A minibinder against a bacterial TfoX N-terminal domain-containing protein

The surface covered on this bacterial TfoX N-terminal domain-containing protein was built from strands and loops bearing methionines, aromatic rings and arginines. A 66-residue minibinder lay across it with its second and third helices. All structures and binding outcomes here were computed, not measured.

Target sequence: MSPASPTSEVPGRDDFLRLTEPLLTRPSVTRSTMMGLPCLRVDGAFFASFDTRTGRLLVKLPASTVQSMVADGTAEPFAPAGRTFREWAAIPASRLDDWTSLLTAALDHVAGQPTPPSRPRTRQPRPA

Starting binder sequence: MTFKEYLRRLKRAAREYAREGNAPKFEREGDEIWLDVYRLRHLAKNEEERRLVKEILLKVYSYYFG

Co-folded model of the target and the binder:
Amino acid sequence: MSPASPTSEVPGRDDFLRLTEPLLTRPSVTRSTMMGLPCLRVDGAFFASFDTRTGRLLVKLPASTVQSMVADGTAEPFAPAGRTFREWAAIPASRLDDWTSLLTAALDHVAGQPTPPSRPRTRQPRPA
Amino acid sequence: MTFKEYLRRLKRAAREYAREGNAPKFEREGDEIWLDVYRLRHLAKNEEERRLVKEILLKVYSYYFG
Repeated sequence: MSPASPTSEVPGRDDFLRLTEPLLTRPSVTRSTMMGLPCLRVDGAFFASFDTRTGRLLVKLPASTVQSMVADGTAEPFAPAGRTFREWAAIPASRLDDWTSLLTAALDHVAGQPTPPSRPRTRQPRPA
Repeated sequence: MTFKEYLRRLKRAAREYAREGNAPKFEREGDEIWLDVYRLRHLAKNEEERRLVKEILLKVYSYYFG
């Protein structure tokens, strides 16, 4: 970074590290590496990562939430190599202000699940 | 290191990760595996090699994100 450099939206890596640090106070949350990317696990299950090649936050959320965000334009589908992963959203750094809430939502989503592989669940509103 | 050598390393890593209980080994080698994926993509010089890169990437991604 040179002196007086223009503001860059590109990396977001330091932002990911900064914004995820408070989550580590939960006893089951750990940092790890996935394919060379920084990531977070809760009880061993991945819920977030930062894609250093694209500058995107990756978060695991309910499939309906991801679908809504993609339709809304607030997230991109995560479809590496042509296969869409329905419970993963890619969030551009232009939405940095939303990263903390999305990280918390992803943590809570994954921590509230049993340990089966990610799959969409046909959840009906039970109180309704 | 050649395209085929990187491809073999990635295929081995994907197989070891699929075994129950091998996640800590795969995590420990994660940076080297990612470098192998990055280098494999840059070394692919024809459509056949690019398709092989895509195939191994899909297996790795499906293991992590599926």

Each variant was made from the running best, initially the starting binder, and compared with it.

1. D31F and W34F changed binder helix 2, where Asp31 grazed target Thr33 and Gly36, and Trp34 rested on target Met35. With both mutations, the binder was predicted to hold the target more firmly, and it became the running best. Both phenylalanines met Met35, and Phe31 also covered Gly36. Better nonpolar packing may have helped, but the pose shifted and neither mutation was tested alone.

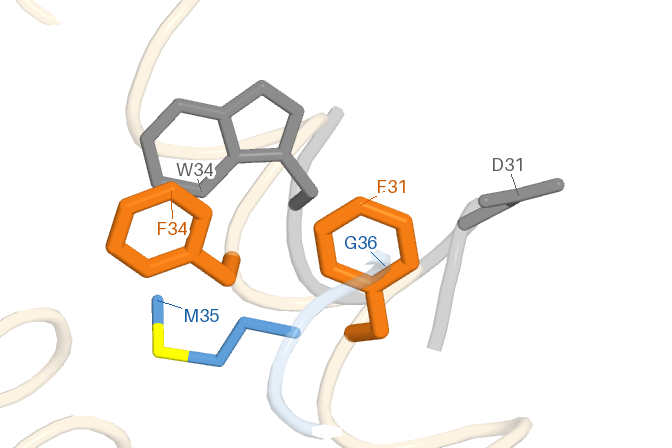
D31F and W34F beside target Met35 and Gly36, with old side chains gray, new ones orange and target residues blue. Only one of the repeated predictions is pictured each time, with dashes for its possible hydrogen bonds; the description keeps to bonds found in a majority of the models.

2. F31D removed the ring lying against target Met35 and Gly36, while S62N replaced a helix 3 serine that skimmed target Phe85. The model said the pair weakened the interface. In a shifted pose, Asp31 hydrogen-bonded to the Gly36 backbone, and Asn62 bonded to target Arg83 and leaned on Phe85. Here, these contacts apparently did not repay the lost packing.

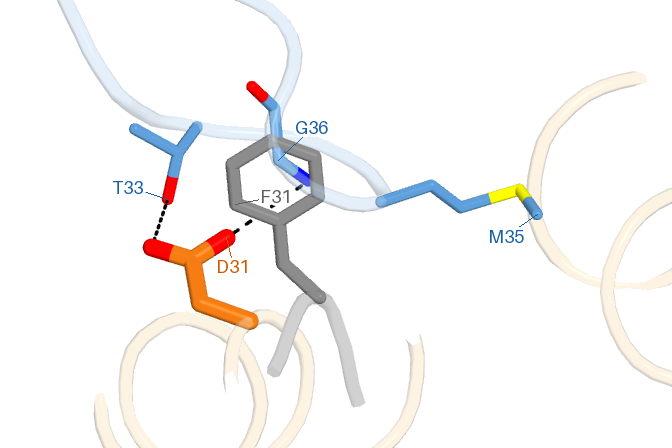
F31D beside target Thr33, Met35 and Gly36.

3. S62N alone lengthened the side chain at the edge of target Phe85. It left predicted affinity about unchanged and was not kept. Asn62 settled against Phe85 to no evident benefit, which pointed to F31D as the likely cost in the preceding variant.

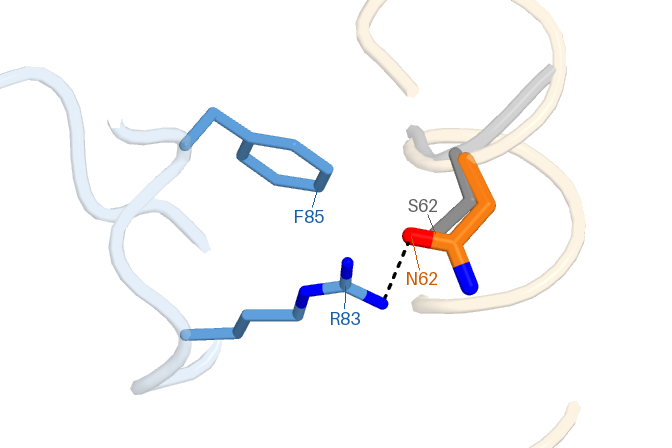
S62N beside target Arg83 and Phe85.

4. E27W and F34W replaced helix 2 residues Glu27, salt-bridged to target Arg41, and Phe34, which lay against target Met35. In the model, they appeared to impair binding. The pose shifted, with Trp34 touching target Met35 and Arg53 but Trp27 finding no lasting partner. Loss of the charge pair was a plausible cause, though it was not isolated.

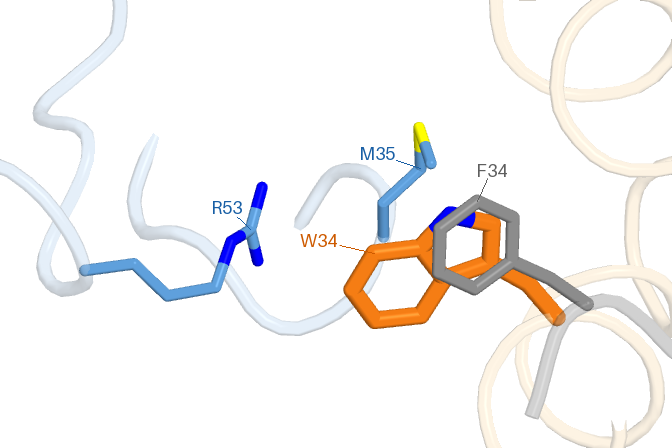
F34W beside target Met35 and Arg53.

5. E27Q neutralized the partner of target Arg41, and F65I replaced a helix 3 ring nestled among target Met34, Leu58, Phe78, Phe85 and Trp88. Binder Phe65 had also made a backbone hydrogen bond to Trp88. With these mutations, the binder was predicted to hold the target far less firmly. No reliable pose emerged. Branched isoleucine may have filled the ring's site poorly, compounding the loss of charge.

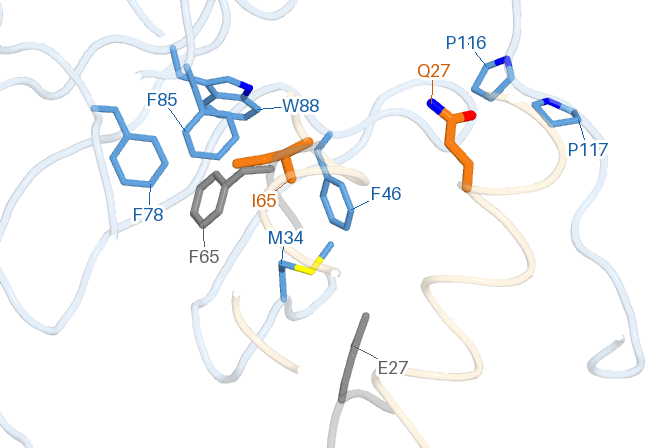
E27Q and F65I, with target residues including Met34, Phe78, Phe85 and Trp88.

6. L57V shortened a helix 3 leucine that only brushed target Ala81. The model indicated a weaker interface. Val57 still brushed Ala81, but the binder moved, and its Tyr61 traded Ala81 for target Phe78. Position 57 may have helped to seat the helix indirectly.

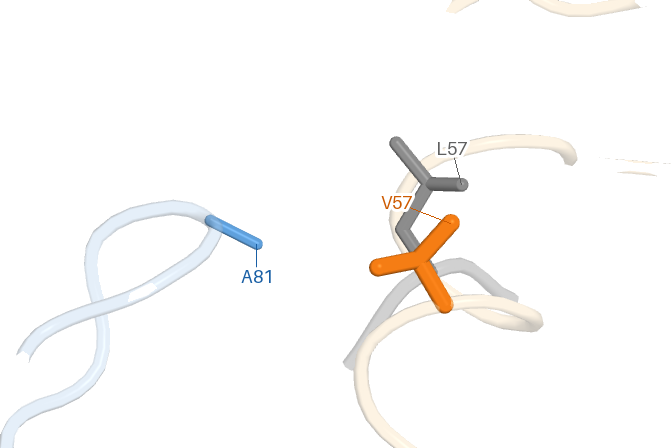
L57V beside target Ala81.

7. S62F and F65I replaced the serine bordering target Phe85 and the ring within the target's aromatic cluster. Together they sharply lowered predicted affinity. The binder could not be placed with confidence. F65I had now featured in two large losses, which cast suspicion on it without isolating it.

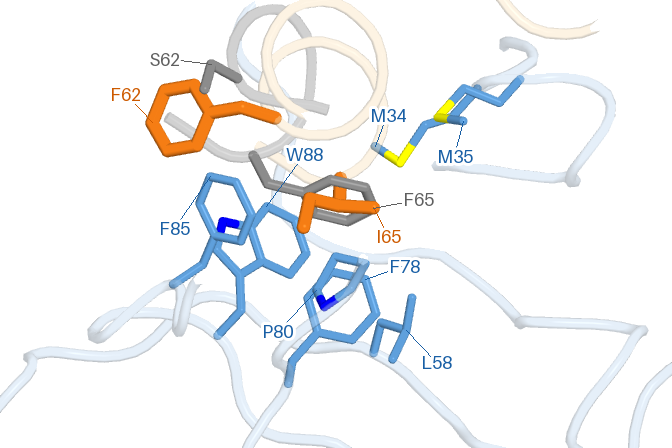
S62F and F65I laid onto the earlier pose, near target Met34, Phe78, Phe85 and Trp88.

8. L57F and L58Y enlarged two binder leucines, the first grazing target Ala81 and the second resting on target Ala81 and Arg83. The pair appeared to impair modelled binding. Tyr58 kept both partners, while Phe57 made no stable contact, so the extra bulk seemed to buy nothing along this target loop.

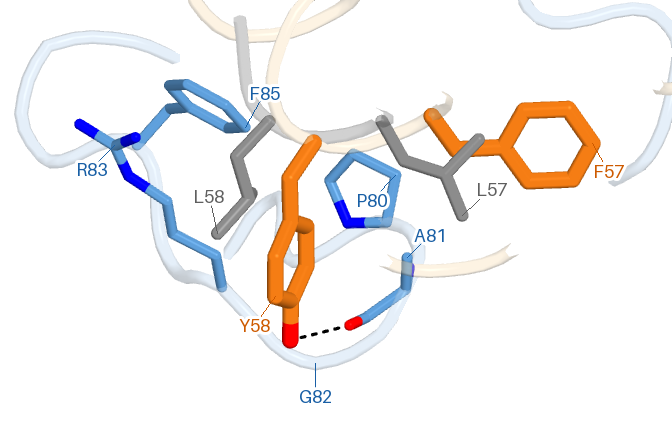
L57F and L58Y near target Pro80, Ala81, Arg83 and Phe85.

9. K59L replaced a helix 3 lysine that had no persistent contact with the target. With it, the binder was predicted to hold the target far more firmly, and this variant became the running best. Leu59 also stayed clear of the target, so its contacts did not explain the gain. Leucine may have steadied the binder's own fold.

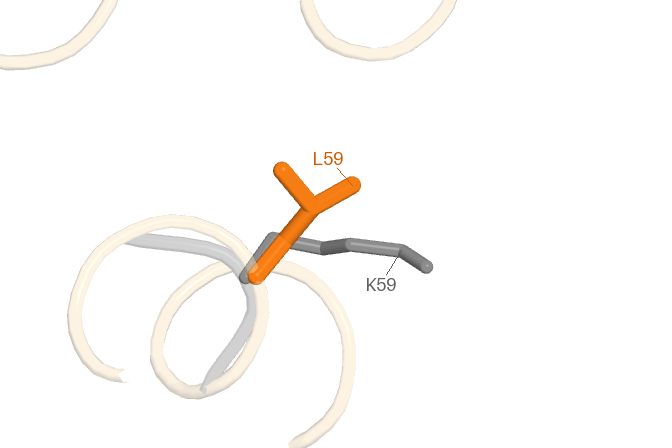
K59L, with no target residue close enough to be drawn.

10. S62W and Y64F altered binder Ser62, by now hydrogen-bonded to target Arg83, and Tyr64, which lay against target Met34, Met35 and Phe46. The model said they greatly weakened the interface. The resulting pose was uncertain. Crowding by tryptophan or the loss of either hydroxyl could have been responsible.

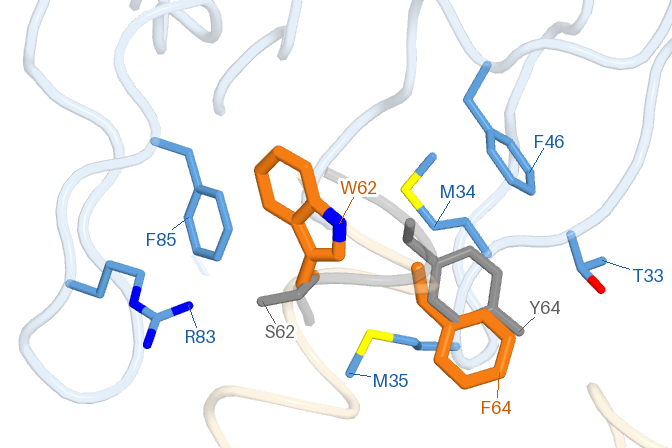
S62W and Y64F laid onto the earlier pose, near target Met34, Met35, Phe46, Arg83 and Phe85.

11. L58I reshaped the binder leucine then touching target Ala81, Arg83 and Phe85. Predicted affinity stayed about the same, and the mutation was not retained. Ile58 touched only Arg83, and binder Ser62 lost its hydrogen bond to that residue, suggesting that these outlying contacts counted for little.

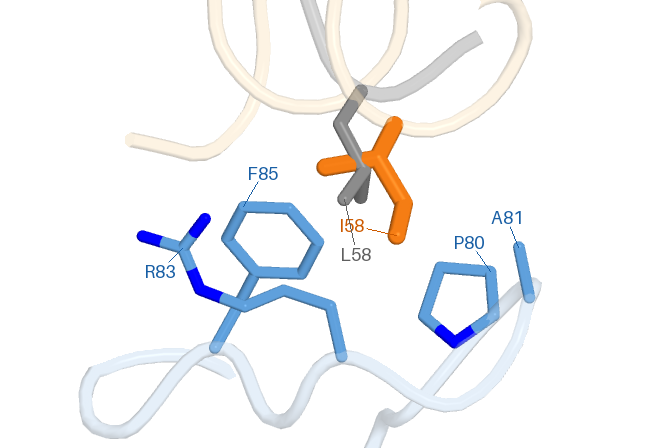
L58I beside target Pro80, Ala81, Arg83 and Phe85.

12. F34A removed a ring from target Met35, and F65H changed the ring in the aromatic cluster, which now reached Met35 too. In the prediction, they appeared to impair binding severely. No dependable pose was found. Alanine offers little surface and histidine is polar, so either could have undermined the nonpolar packing.

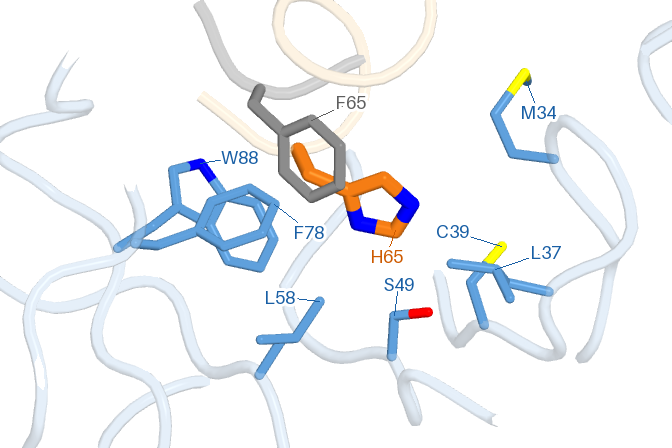
F65H, with target residues including Met34, Leu58, Phe78 and Trp88.

13. E27A alone removed the carboxylate paired with target Arg41. With it, the binder held the target less firmly in the model. Ala27 had no lasting partner, binder Phe31 left target Gly36, and binder Val60 left target Met35. This was the clearest evidence that the salt bridge helped, perhaps partly by positioning helix 2.

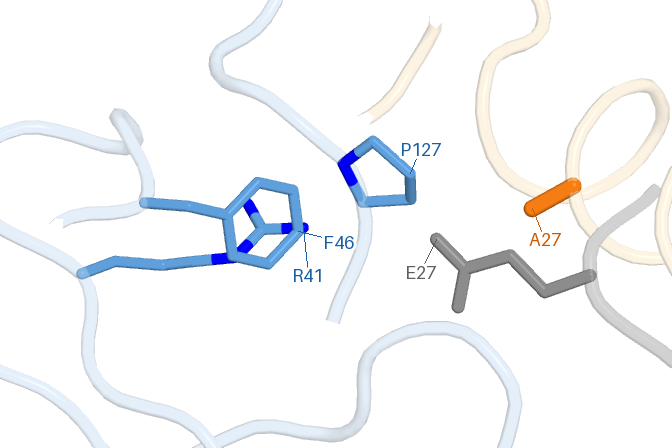
E27A near target Arg41 and Phe46.

14. F31D and S62N were tried again, now alongside Leu59, replacing the ring on target Met35 and Gly36 and the serine bonded to target Arg83. The model said they strengthened the interface, and both entered the running best. Asp31 lay against Met35 and hydrogen-bonded to its backbone, Asn62 kept the Arg83 bond and added target Phe85, and binder Leu35 reached Met35. In variant 2, Asp31 had bonded to Gly36 instead, so the opposite outcomes may have reflected a different seating of helix 2.

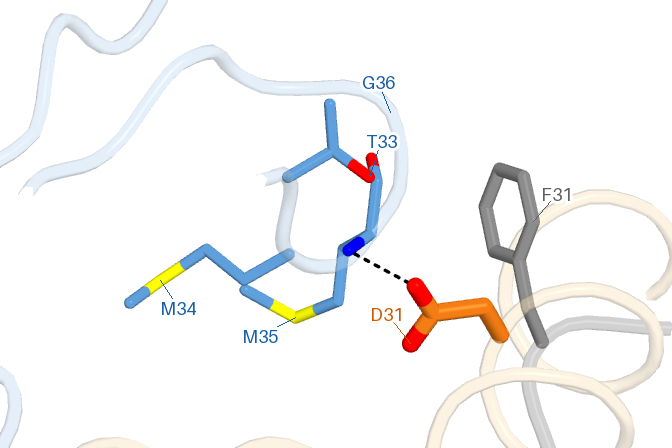
F31D beside target Thr33, Met34, Met35 and Gly36.

15. N62S shortened the residue touching target Arg83 and Phe85, while G66Q replaced the terminal glycine that skirted target Phe85 and Arg121. Predicted affinity was essentially unchanged, and neither was kept. Ser62 preserved the Arg83 bond, Gln66 found no steady partner, and binder Asp31 lost its packing against target Met35. Either small polar residue seemed adequate at position 62.

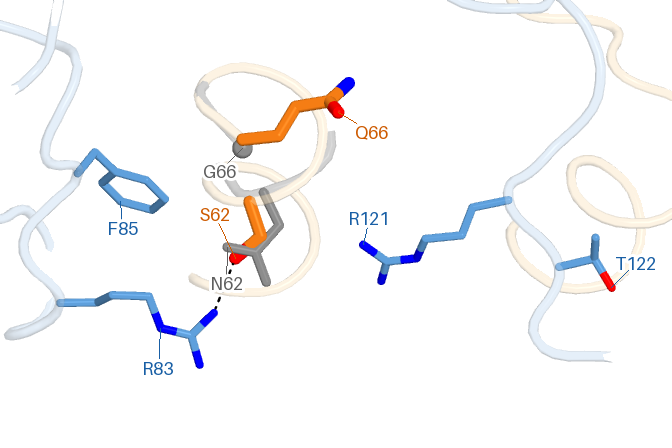
N62S and G66Q near target Arg83, Phe85 and Arg121.

16. L35N and L58V replaced binder leucines resting, respectively, on target Met35 and on target Ala81 and Arg83. They appeared to have little effect on computed binding and were not carried forward. Asn35 hydrogen-bonded to target Arg53, and Val58 retained only Arg83. Both positions may have been tolerant, or the new bond may have offset lost packing.

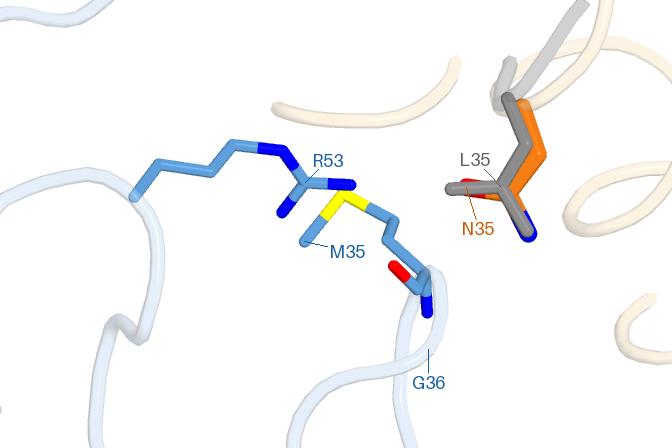
L35N beside target Met35, Gly36 and Arg53.

17. D31M and Y64W replaced the aspartate bonded to the target Met35 backbone and the tyrosine against target Met34, Met35 and Phe46. With these mutations, the binder was predicted to hold the target far less firmly. Both new residues kept the same packing partners, but the hydrogen bond vanished and binder Leu35 left Met35. The missing bond or an awkward fit of the larger ring could have contributed, although the contacts hardly explained so large a loss.

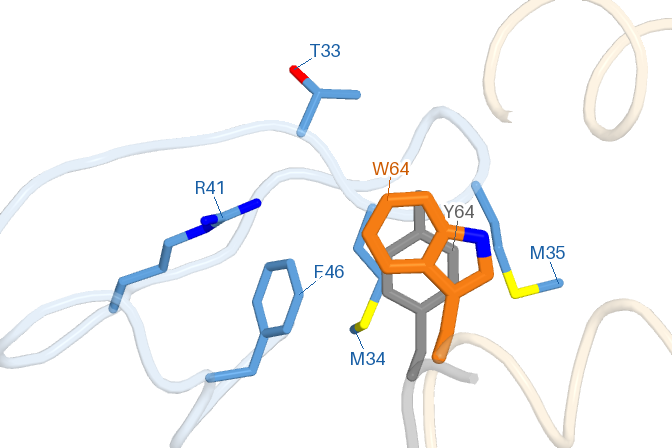
Y64W near target Met34, Met35, Arg41 and Phe46.

The overall best was variant 14, which differed from the start by W34F, K59L and S62N, position 31 having returned to aspartate. Its interface was confidently modelled, and its predicted binding was far better than the starting binder's.

Final binder sequence: MTFKEYLRRLKRAAREYAREGNAPKFEREGDEIFLDVYRLRHLAKNEEERRLVKEILLLVYNYYFG

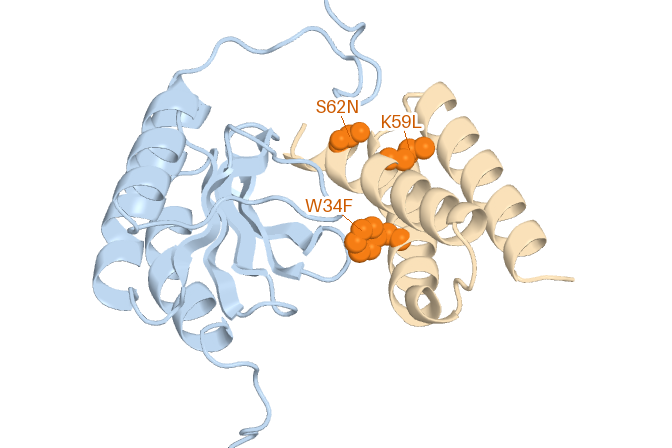
The final complex, with the target pale blue, the binder pale orange and side chains differing from the start as orange spheres.

The predictions favored a binder that surrounded target Met35 with nonpolar side chains and placed a ring among target Phe78, Phe85 and Trp88. Binder Phe34, Val60, Tyr61 and Tyr64 supplied much of the former and Phe65 the latter, although positions 60 and 61 were never varied. Every variant altering Tyr64 or Phe65 fared far worse, always with a second mutation present. Glutamate was favored at 27, opposite target Arg41, as was leucine at 57 and especially at 59, which lay outside the contact surface.

Binder position 58 accepted several aliphatic residues, position 62 accepted serine or asparagine, and the choice between phenylalanine and aspartate at 31 seemed to depend on the surrounding sequence. The predictions argued against removing the charge at 27, exchanging the rings at 64 and 65, and, on the evidence of paired mutations, adding aromatic bulk at 57, 58 or 62.